The target was a bacterial methylated-DNA--[protein]-cysteine S-methyltransferase.

Target sequence: MEQTGKRAAHGPEEFYEEVYSIVRQIPPGKVLTYGAIARMMGRPRHARLVGRALWGTPSGRGIPCHRVVNSRGGTAPGWDGQRNLLENEGVPFHRNGRVVLERCLWQPDGEPPDE

Starting nanobody, numbered sequentially rather than by an antibody scheme: QVQLQESGGGLVQPGGSLRLSCAASGRTSRTLGLSWFRQAPGKEREFVATALQRTGTTFYADSVQGRFTVSRDNAKNTVYLQMNSLKPEDTAVYYCAILVLTRSGRAALYWGQGTQVTVSS

Here is the predicted structure of the unmutated complex.
């Protein structure tokens, strides 16, 4: 008997889990932006909701939220430790404190697609 | 387009073990990772465990840490959840979910139909 995977209808709780699932995939030393995550989800105008999901992440879930930055490479306001976590993973920063995006944006299609 | 096949659920006594399987097939650009969730009647769906496809890194919810183990068989494109020392509170429908990168460059989480696990004396 075949099972078929089904994309769930997007309610608020499933939106959060999709964000978390994507963020878990970001390798050490790489980052994504809130907008890139939103575009990957097919919701390009919802970068703020991605941010809300990550800001509200329950502690102890092991979601590497520190690997998500804004579109200009900025770290989250009020999160002093985010930069240290990124630097420990080899992420480069400009003198102005922003991530050097062109050197560390994660490209999840870096492995060959099946087609 | 993506097909998920869950198996291995059943009725088991407290302290017992079960092994769940989740096989993914069908046309995808790339599977990025597989996760297990569970839902007991009247409760919200709860994260259980994840395995990243590329690195094999695993992560577990606190409630199952040390009792459940995720493993993979890349040749069969199958992920397993070994559940040991089962307790009545583990009773739930268990779902696998896979994160897939599609041809359009999107990532989407696809869900299986679930398999029932019942832990009862």
């Amino acid at each position: 008997m075949e099972q078929t995977g089904k994309r769930a209808a997007h309610g608020p709780e499933e939106f959060y889990e999709e964000v978390y699932s994507i963020v878990r995939q970001i390798p050490p030393g790489k980052v994504l932006t809130y907008g890139a995550i939103a575009r990957m989800m097919g919701r390009p105008r919802h970068a703020r909701l991605v941010g809300r999901a990550l800001w509200g992440t329950p502690s102890g879930r092991g979601i590497p939220c520190h690997r998500v930055v804004n579109s200009r490479g900025g770290t989250a306001p009020g999160w002093d430790g985010q930069r240290n976590l990124l630097e420990n993973e080899g992420v480069p920063f400009h003198r102005n404190g922003r991530v050097v995006l062109e050197r560390c944006l994660w490209q999840p299609d870096g492995e060959p697609p099946d087609e | 387009q993506v097909q998920l096949q869950e198996s291995g659920g059943g009725l088991v006594q407290p302290g017992g073990s079960l092994r769940l399987s989740c096989a993914a097939s069908g046309r995808t650009s790339r599977t990025l990772g597989l996760s297990w969730f569970r839902q007991a009647p009247g409760k919200e769906r709860e994260f259980v465990a994840t395995a990243l496809q590329r690195t094999g890194t695993t992560f577990y919810a606190d409630s199952v840490q040390g009792r459940f183990t995720v493993s993979r068989d890349n040749a069969k494109n199958t992920v397993y959840l070994q559940m040991n020392s089962l307790k009545p509170e583990d009773t739930a429908v268990y779902y696998c979910a896979i994160l897939v990168l599609t041809r359009s460059g999107r990532a989407a989480l696809y869900w299986g139909q679930g398999t029932q696990v019942t832990v009862s004396s």

All structures and changes in binding described here were predicted by computer, and none was measured.

The first mutant, Leu101Phe/Leu109Arg in the binder's CDR3, was predicted to be very harmful. Leu101 had rested against target Pro108 and Asp109, and Leu109 against Glu18 and Ser21 on a target helix. Afterwards the nanobody could not be placed with confidence. Either the bulkier ring or the new charge may have spoiled a leucine's fit, and the starting sequence remained the working design.

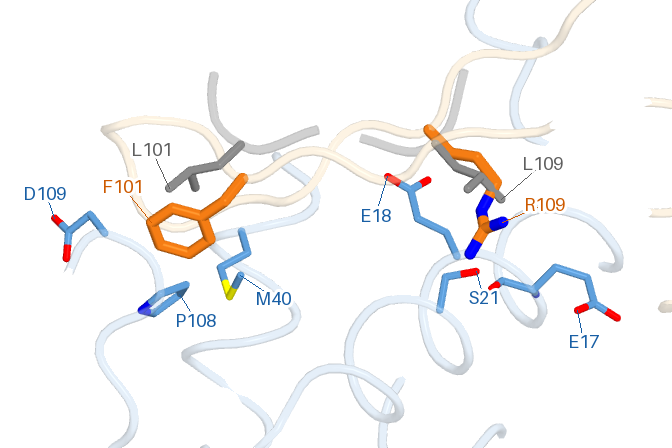
Leu101Phe/Leu109Arg laid onto the earlier pose near target Glu18, Ser21, Pro108 and Asp109, with old side chains gray, new ones orange and target residues blue. These views use one predicted model apiece and draw its polar contacts as dashes; only those that persist from model to model count as bonds in the text.

Arg30Met, in CDR1, was predicted to be harmful. The arginine had made a hydrogen bond to the backbone of target Pro108, and the mutant had no reliable pose. Methionine keeps much of arginine's length but has neither its charge nor its hydrogen-bond donors, which may have mattered beside this acidic target loop.

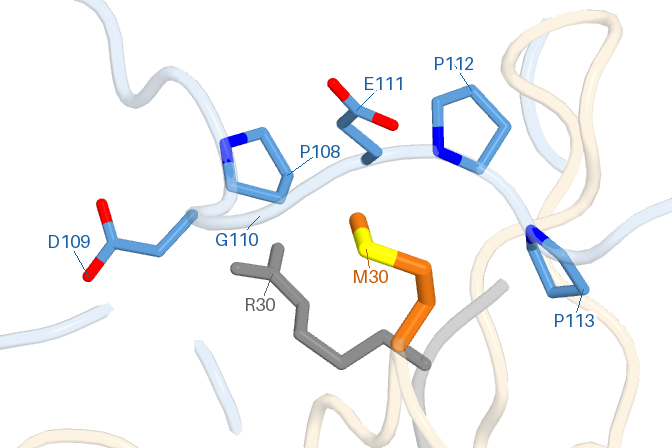
Arg30Met beside the target loop from Pro108 to Pro113.

The prediction for Leu32Glu/Gly105Tyr was also harmful. Leu32 in CDR1 had lain against target Gln25, while Gly105 in CDR3 only grazed target Met40. One replacement put a charge in place of a nonpolar contact, and the other added a large ring to a flexible spot. With no trustworthy complex to inspect, their effects could not be separated.

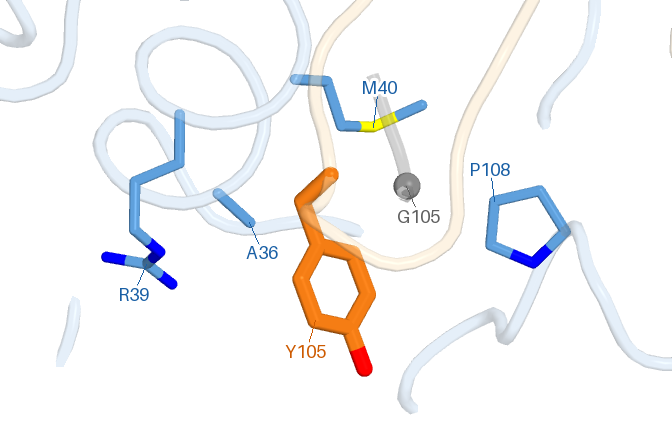
Gly105Tyr laid onto the earlier pose near target Ala36, Arg39, Met40 and Pro108.

Ala108Tyr, a single replacement in CDR3, was predicted to do severe harm. The alanine had sat against target Arg7, and with tyrosine the binding arrangement became uncertain. Aromatic rings often stack well on arginine, but they need room, and this position probably offered too little.

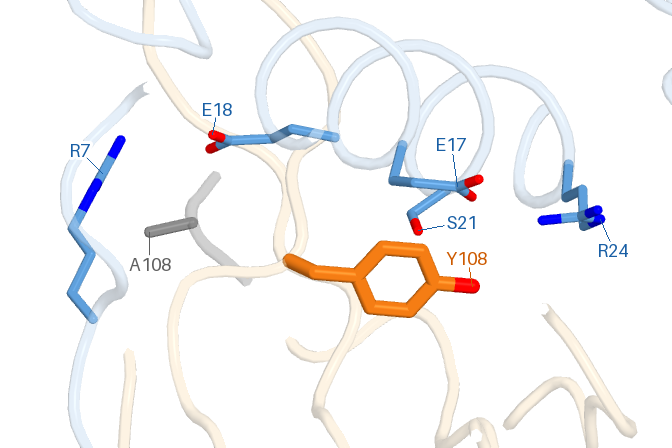
Ala108Tyr laid onto the earlier pose near target Arg7, Glu17, Glu18 and Ser21.

Arg30Met/Arg106Asn was predicted to be very harmful. Besides giving up the bond from binder Arg30 to target Pro108, it shortened CDR3's Arg106, which had stretched along target Met40 and Gly42. No dependable pose emerged. Since Arg30Met alone had cost less, the long side chain at binder position 106 seemed to contribute too.

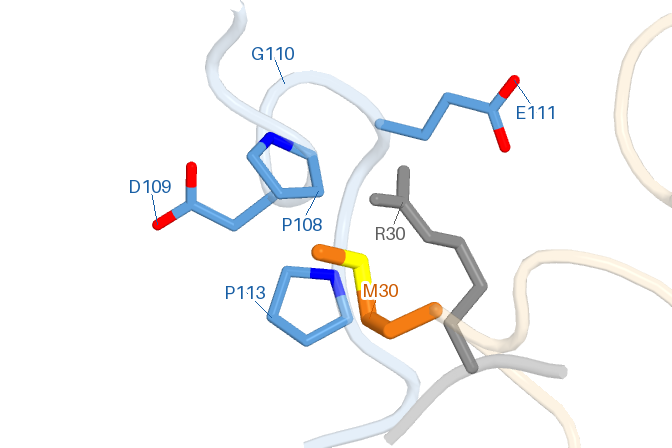
Arg30Met laid onto the earlier pose near target Pro108, Asp109, Gly110 and Glu111.

For Gly105Leu/Leu109Thr, the predicted effect was harmful. Binder Gly105 had had only a glancing contact with target Met40, whereas Leu109 had covered target Glu18 and Ser21. Threonine is shorter and more polar and might have covered them poorly, but the mutant's placement was too uncertain to tell which replacement was responsible.

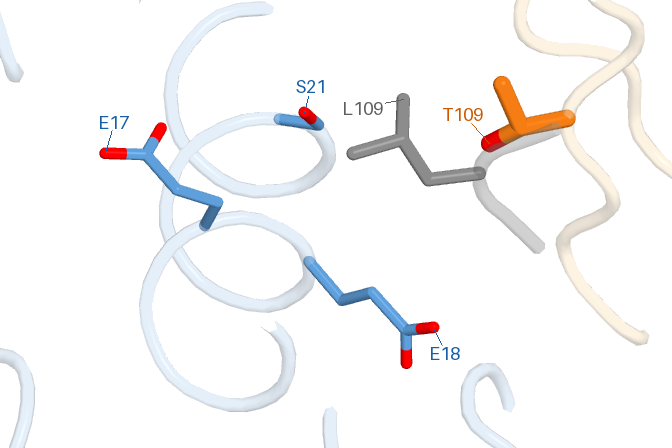
Leu109Thr beside target Glu17, Glu18 and Ser21.

Leu109Trp on its own was predicted to be highly harmful. The binder leucine's contacts with target Glu18 and Ser21 gave way to a complex with no well-defined pose. Tryptophan is also hydrophobic, so this suggested that the site depended on leucine's size and shape as well as its nonpolar character.

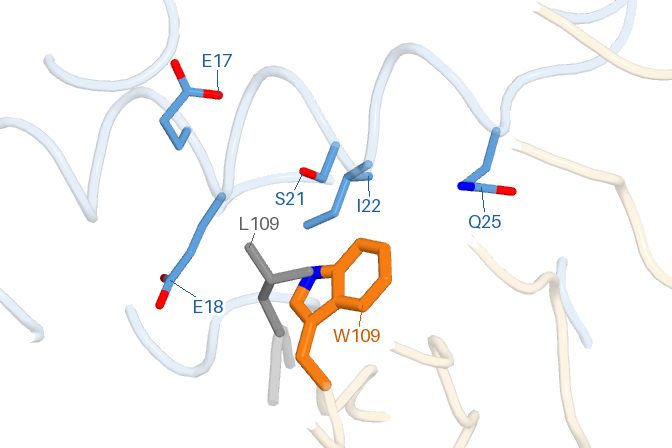
Leu109Trp beside target Glu17, Glu18, Ser21, Ile22 and Gln25.

Phe59Leu/Ala107Ser was predicted to be very helpful. In CDR2, Phe59 had contacted target Arg61 and Gly62, and the leucine lay against target Arg24 instead. In CDR3, Ala107 had touched target Ile22 and Met40, with a backbone-to-backbone hydrogen bond to Met40. Serine kept that bond and added others to target Glu18 and the Met40 backbone, as a small hydroxyl group can in a tight space.

Elsewhere, binder Leu99, Arg106 and Gln113 lost their packing against target Gln25, Met40 and Gln3, respectively. The gain could have come from either replacement or from both, and the pair was carried forward in a new working design.

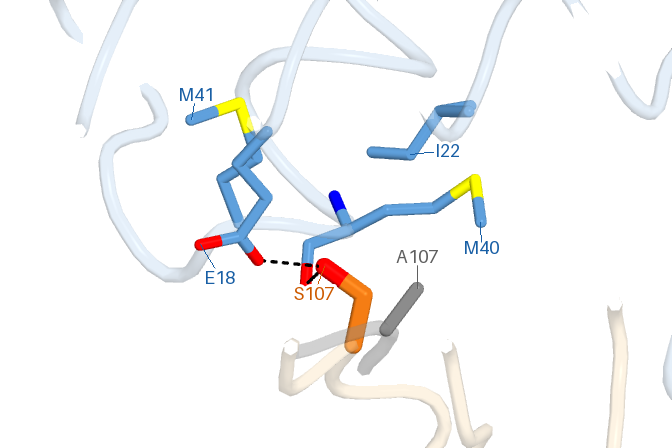
Ala107Ser among target Glu18, Ile22, Met40 and Met41.

Against this new working design, Ser29Thr/Ser107Arg was predicted to be strongly harmful. Ser29 in CDR1 had no persistent contact with the target, while Ser107 was closely bonded to target Glu18 and Met40. The mutant could not be positioned reliably. Crowding by arginine was the likelier cause, despite the nearby negative charge, though the threonine was not tested separately.

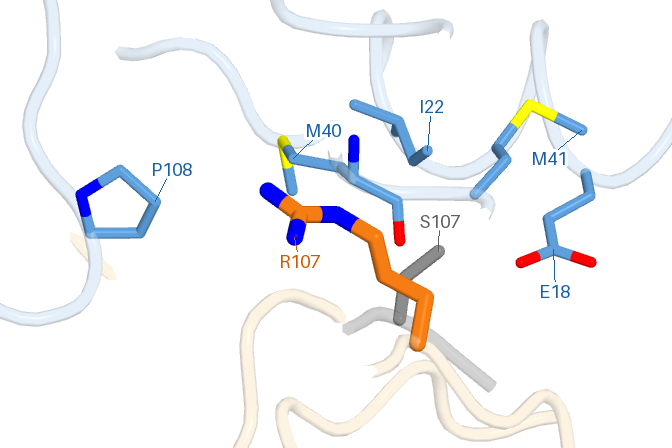
Ser107Arg laid onto the earlier pose near target Glu18, Ile22, Met40 and Met41.

Arg30Tyr came out as very harmful in the prediction. In the working design, binder Arg30 lay against target Asp109, and with tyrosine no convincing pose was found. Like methionine, tyrosine removed a positive charge near several acidic target residues, and its rigid ring may also have been harder to accommodate.

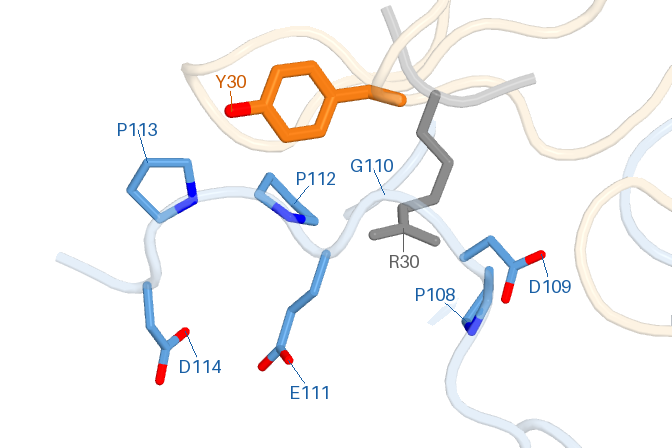
Arg30Tyr beside the target loop from Pro108 to Asp114.

Leu32Ser/Leu109Arg was predicted to be harmful. The nanobody adopted a different pose. Binder Leu32 had been resting on target Pro108, and the serine only brushed target Gln25. Binder Leu109 had spanned target Glu17, Glu18 and Ser21, whereas the arginine formed a salt bridge with Glu17. That charge pair apparently did not make up for the packing lost by two leucines.

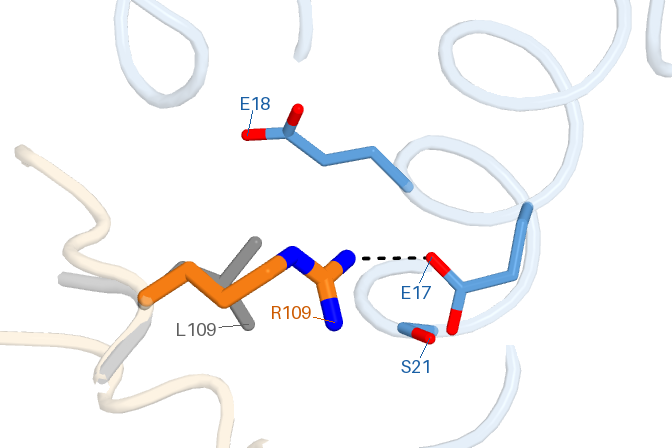
Leu109Arg near target Glu17, Glu18 and Ser21, with the old binder laid onto the new pose.

Gly33Glu/Gly105Leu was predicted to be helpful. Gly33 in CDR1 had scarcely reached target Gln25, but glutamate made hydrogen bonds to target Ser21 and Gln25 and a salt bridge with Arg24. Its carboxylate suited this polar, positively charged patch of helix. Binder Leu105 made only light contact with target Met40, as the glycine had, and with Pro108.

The pose shifted, bringing binder Leu32 and Leu99 onto target Gln25 and moving framework Phe47 from target Arg24 to Arg61. Binder Leu59 left target Arg24, and Thr50 lost a hydrogen bond to target Gln25. The glutamate offered the more obvious explanation for the gain, but it was not isolated. Both replacements entered the working design.

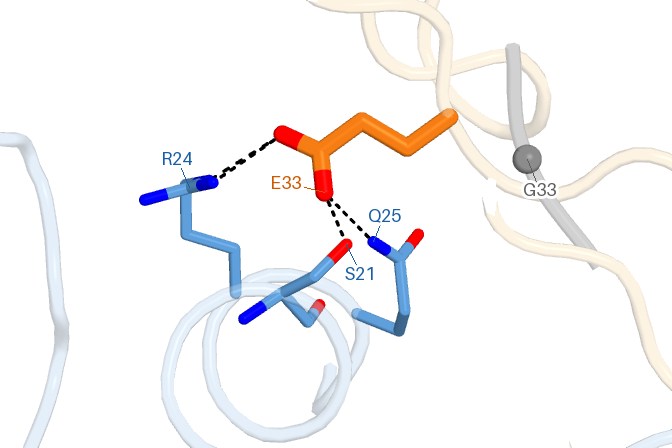
Gly33Glu facing target Ser21, Arg24 and Gln25.

A large harmful effect was predicted for Leu32His/Ser107Gln. Binder Leu32 had been in contact with target Gln25, and Ser107 had nestled against target Ile22 while bonding to Glu18 and Met40. The mutant gave no credible pose. Glutamine can form hydrogen bonds but, like arginine, was probably too long for this spot, and the histidine may have added to the loss.

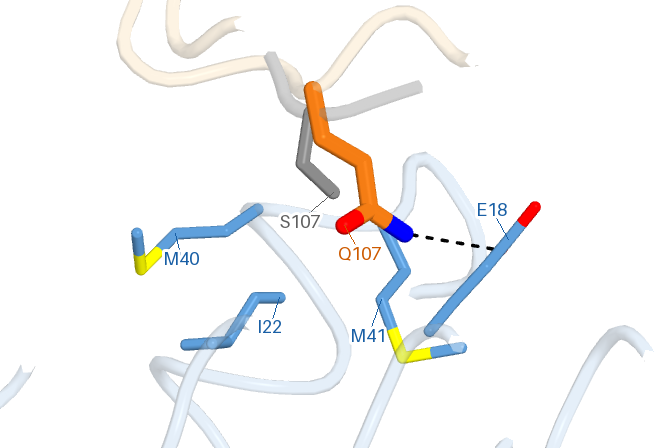
Ser107Gln among target Glu18, Ile22, Met40 and Met41.

Ser107Ala, which restored the starting residue, was predicted to be helpful. The binder gave up the serine's side-chain bonds to target Glu18 and Met40, but alanine kept the contact with Ile22 and the backbone-to-backbone bond with Met40. The pose adjusted, and the backbone of binder Leu109 gained a hydrogen bond to target Glu18.

A hydroxyl must shed water to enter an interface, so its bonds do not always bring a net gain. The result hinted that Phe59Leu had driven the earlier improvement, although the surroundings had changed since then. This mutant became the working design.

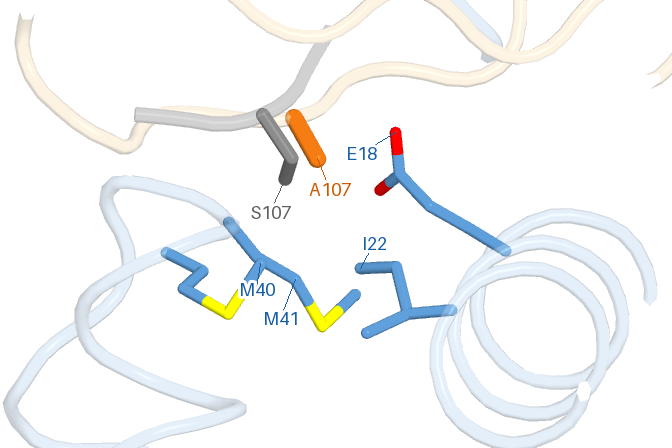
Ser107Ala among target Glu18, Ile22, Met40 and Met41.

Leu99Val/Leu109Asn was predicted to harm binding greatly. Both CDR3 leucines had lain along the same target helix, Leu99 on Ser21, Ile22 and Gln25, and Leu109 on Glu17 and Glu18. After the change, the pose was unresolved. Valine has less reach and asparagine is polar, so either could have weakened this strip of packing.

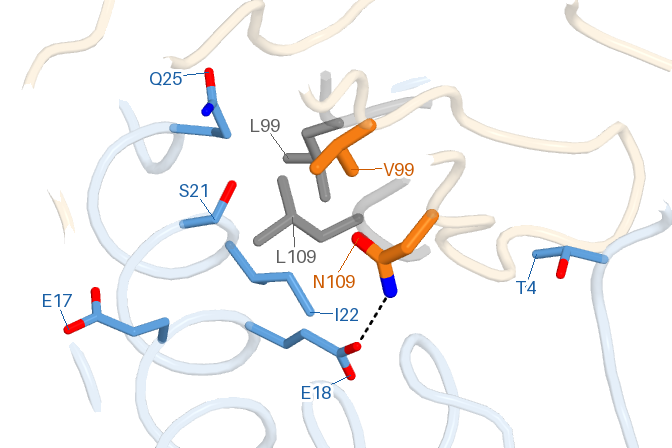
Leu99Val/Leu109Asn along target Glu17, Glu18, Ser21, Ile22 and Gln25.

In CDR2, Thr50Asp/Leu52Asp was predicted to be very harmful. Thr50 had only skimmed target Arg24, and Asp50 formed a salt bridge with it. However, Leu52 had lain against that same arginine, while Asp52 made just a faint contact with target Gln25. Binder Glu33 also lost its packing on Arg24, although Leu59 gained contact with target Arg61. The arginine seemed better served by one acidic partner and a nonpolar neighbor than by a cluster of mutually repelling carboxylates.

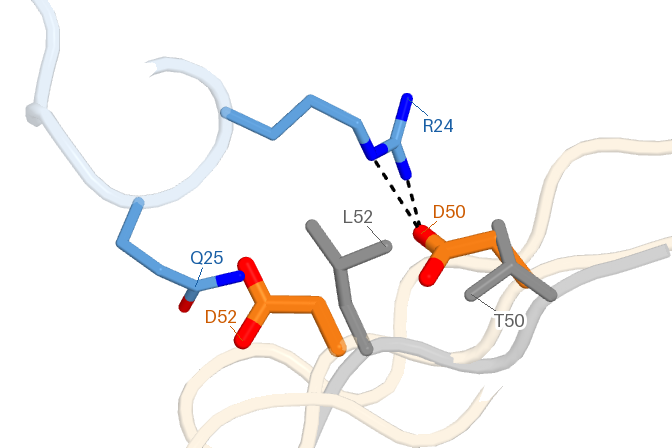
Thr50Asp/Leu52Asp beside target Arg24 and Gln25.

Arg106Trp/Ala107Leu was likewise predicted to be very harmful. Binder Arg106 had been hydrogen-bonded to the backbone of target Arg39 and had lain over Met40 and Gly42, while Ala107 fitted against target Ile22 and bonded to the Met40 backbone. No secure placement survived. Tryptophan may have lost the arginine's bond, and leucine may have overfilled the alanine's space.

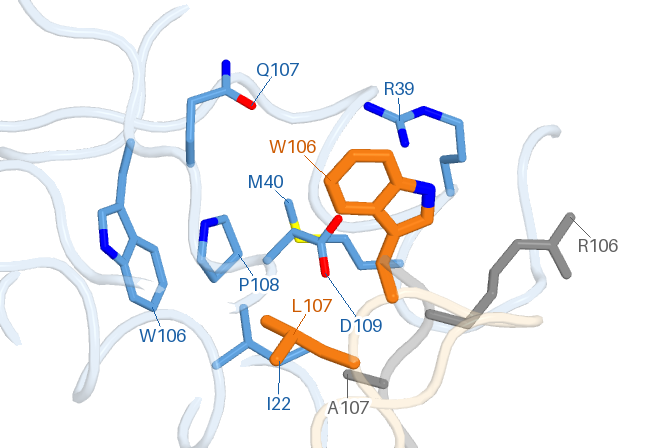
Arg106Trp/Ala107Leu near target Ile22, Arg39, Met40 and Pro108.

The model predicted Arg30Asp/Arg54Tyr to be harmful. Binder Arg30 had been loosely touching target Pro108 and Asp109, and the aspartate only grazed Gly110. Arg54 in CDR2 had lightly touched target Gln25 and Pro27, and the tyrosine made no lasting contact. Such weak contacts explained little, though reversing a charge near the acidic target loop may have played a part.

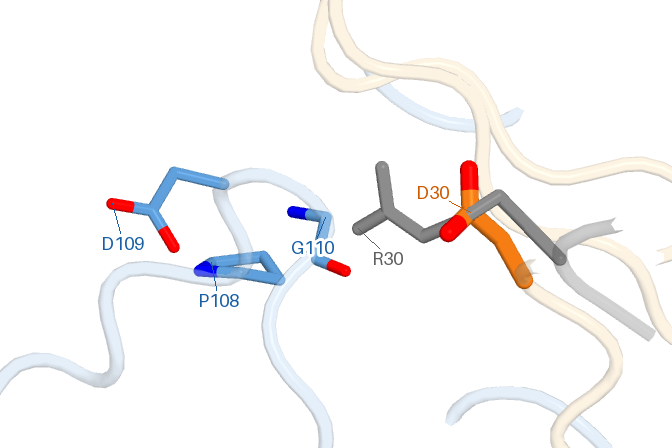
Arg30Asp beside target Pro108, Asp109 and Gly110.

Glu33Asp was predicted to be harmful. The binder's aspartate kept the salt bridge with target Arg24, but it lost the glutamate's packing against that residue and its hydrogen bond to target Ser21, and the pose moved. The two acids differ by one methylene group, so reach evidently mattered in addition to charge. The glutamate was retained.

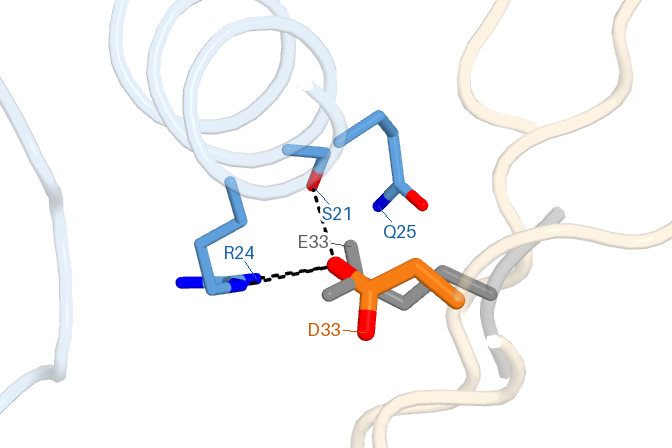
Glu33Asp facing target Ser21, Arg24 and Gln25.

The best design overall carried Gly33Glu/Phe59Leu/Gly105Leu, with alanine back at position 107. It had a confidently modelled interface and was predicted to bind far better than the starting nanobody.

Its sequence was: QVQLQESGGGLVQPGGSLRLSCAASGRTSRTLELSWFRQAPGKEREFVATALQRTGTTLYADSVQGRFTVSRDNAKNTVYLQMNSLKPEDTAVYYCAILVLTRSLRAALYWGQGTQVTVSS

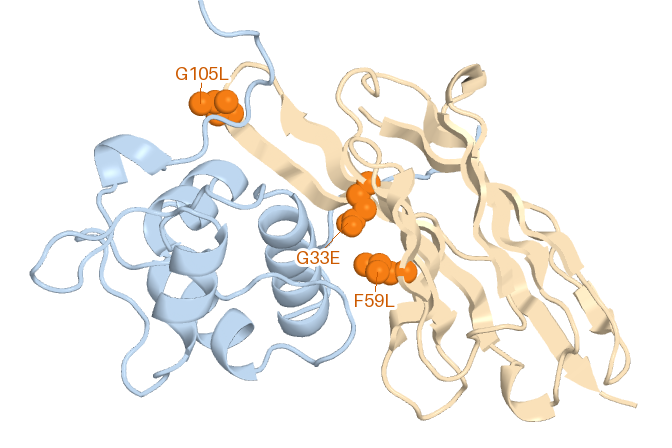
The whole final complex, with the target pale blue, the binder pale orange and side chains that differ from the start as orange spheres.

Taken together, the predictions favored a binder that covered the target helix from Glu17 to Gln25 with medium-sized nonpolar side chains and one well-placed acid. Binder Leu32, Leu52, Leu99 and Leu109 supplied the packing, and Glu33 was long enough to reach both target Ser21 and Arg24. Leucine at binder position 59 belonged to a favored pair of replacements, though it had no steady contact in the final complex.

Around target Arg39 and Met40, the predictions favored a long arginine at binder position 106 and a small residue at 107, with alanine preferred to serine. Binder position 108 also did better as alanine than as tyrosine. Near target Pro108 and Asp109, binder Leu101 and Leu105 provided packing, and Arg30 fared better than every alternative tried. Binder Tyr110 and Trp111 held the target's N-terminal segment, and framework Arg45 paired with target Glu14, but these positions were never varied.

The predictions argued against bulky residues at binder positions 107 and 108, against replacing the leucines along the target helix, against shortening Glu33 and against crowding more acids around target Arg24. Mutants that gained a salt bridge while giving up leucine packing were predicted to bind less well.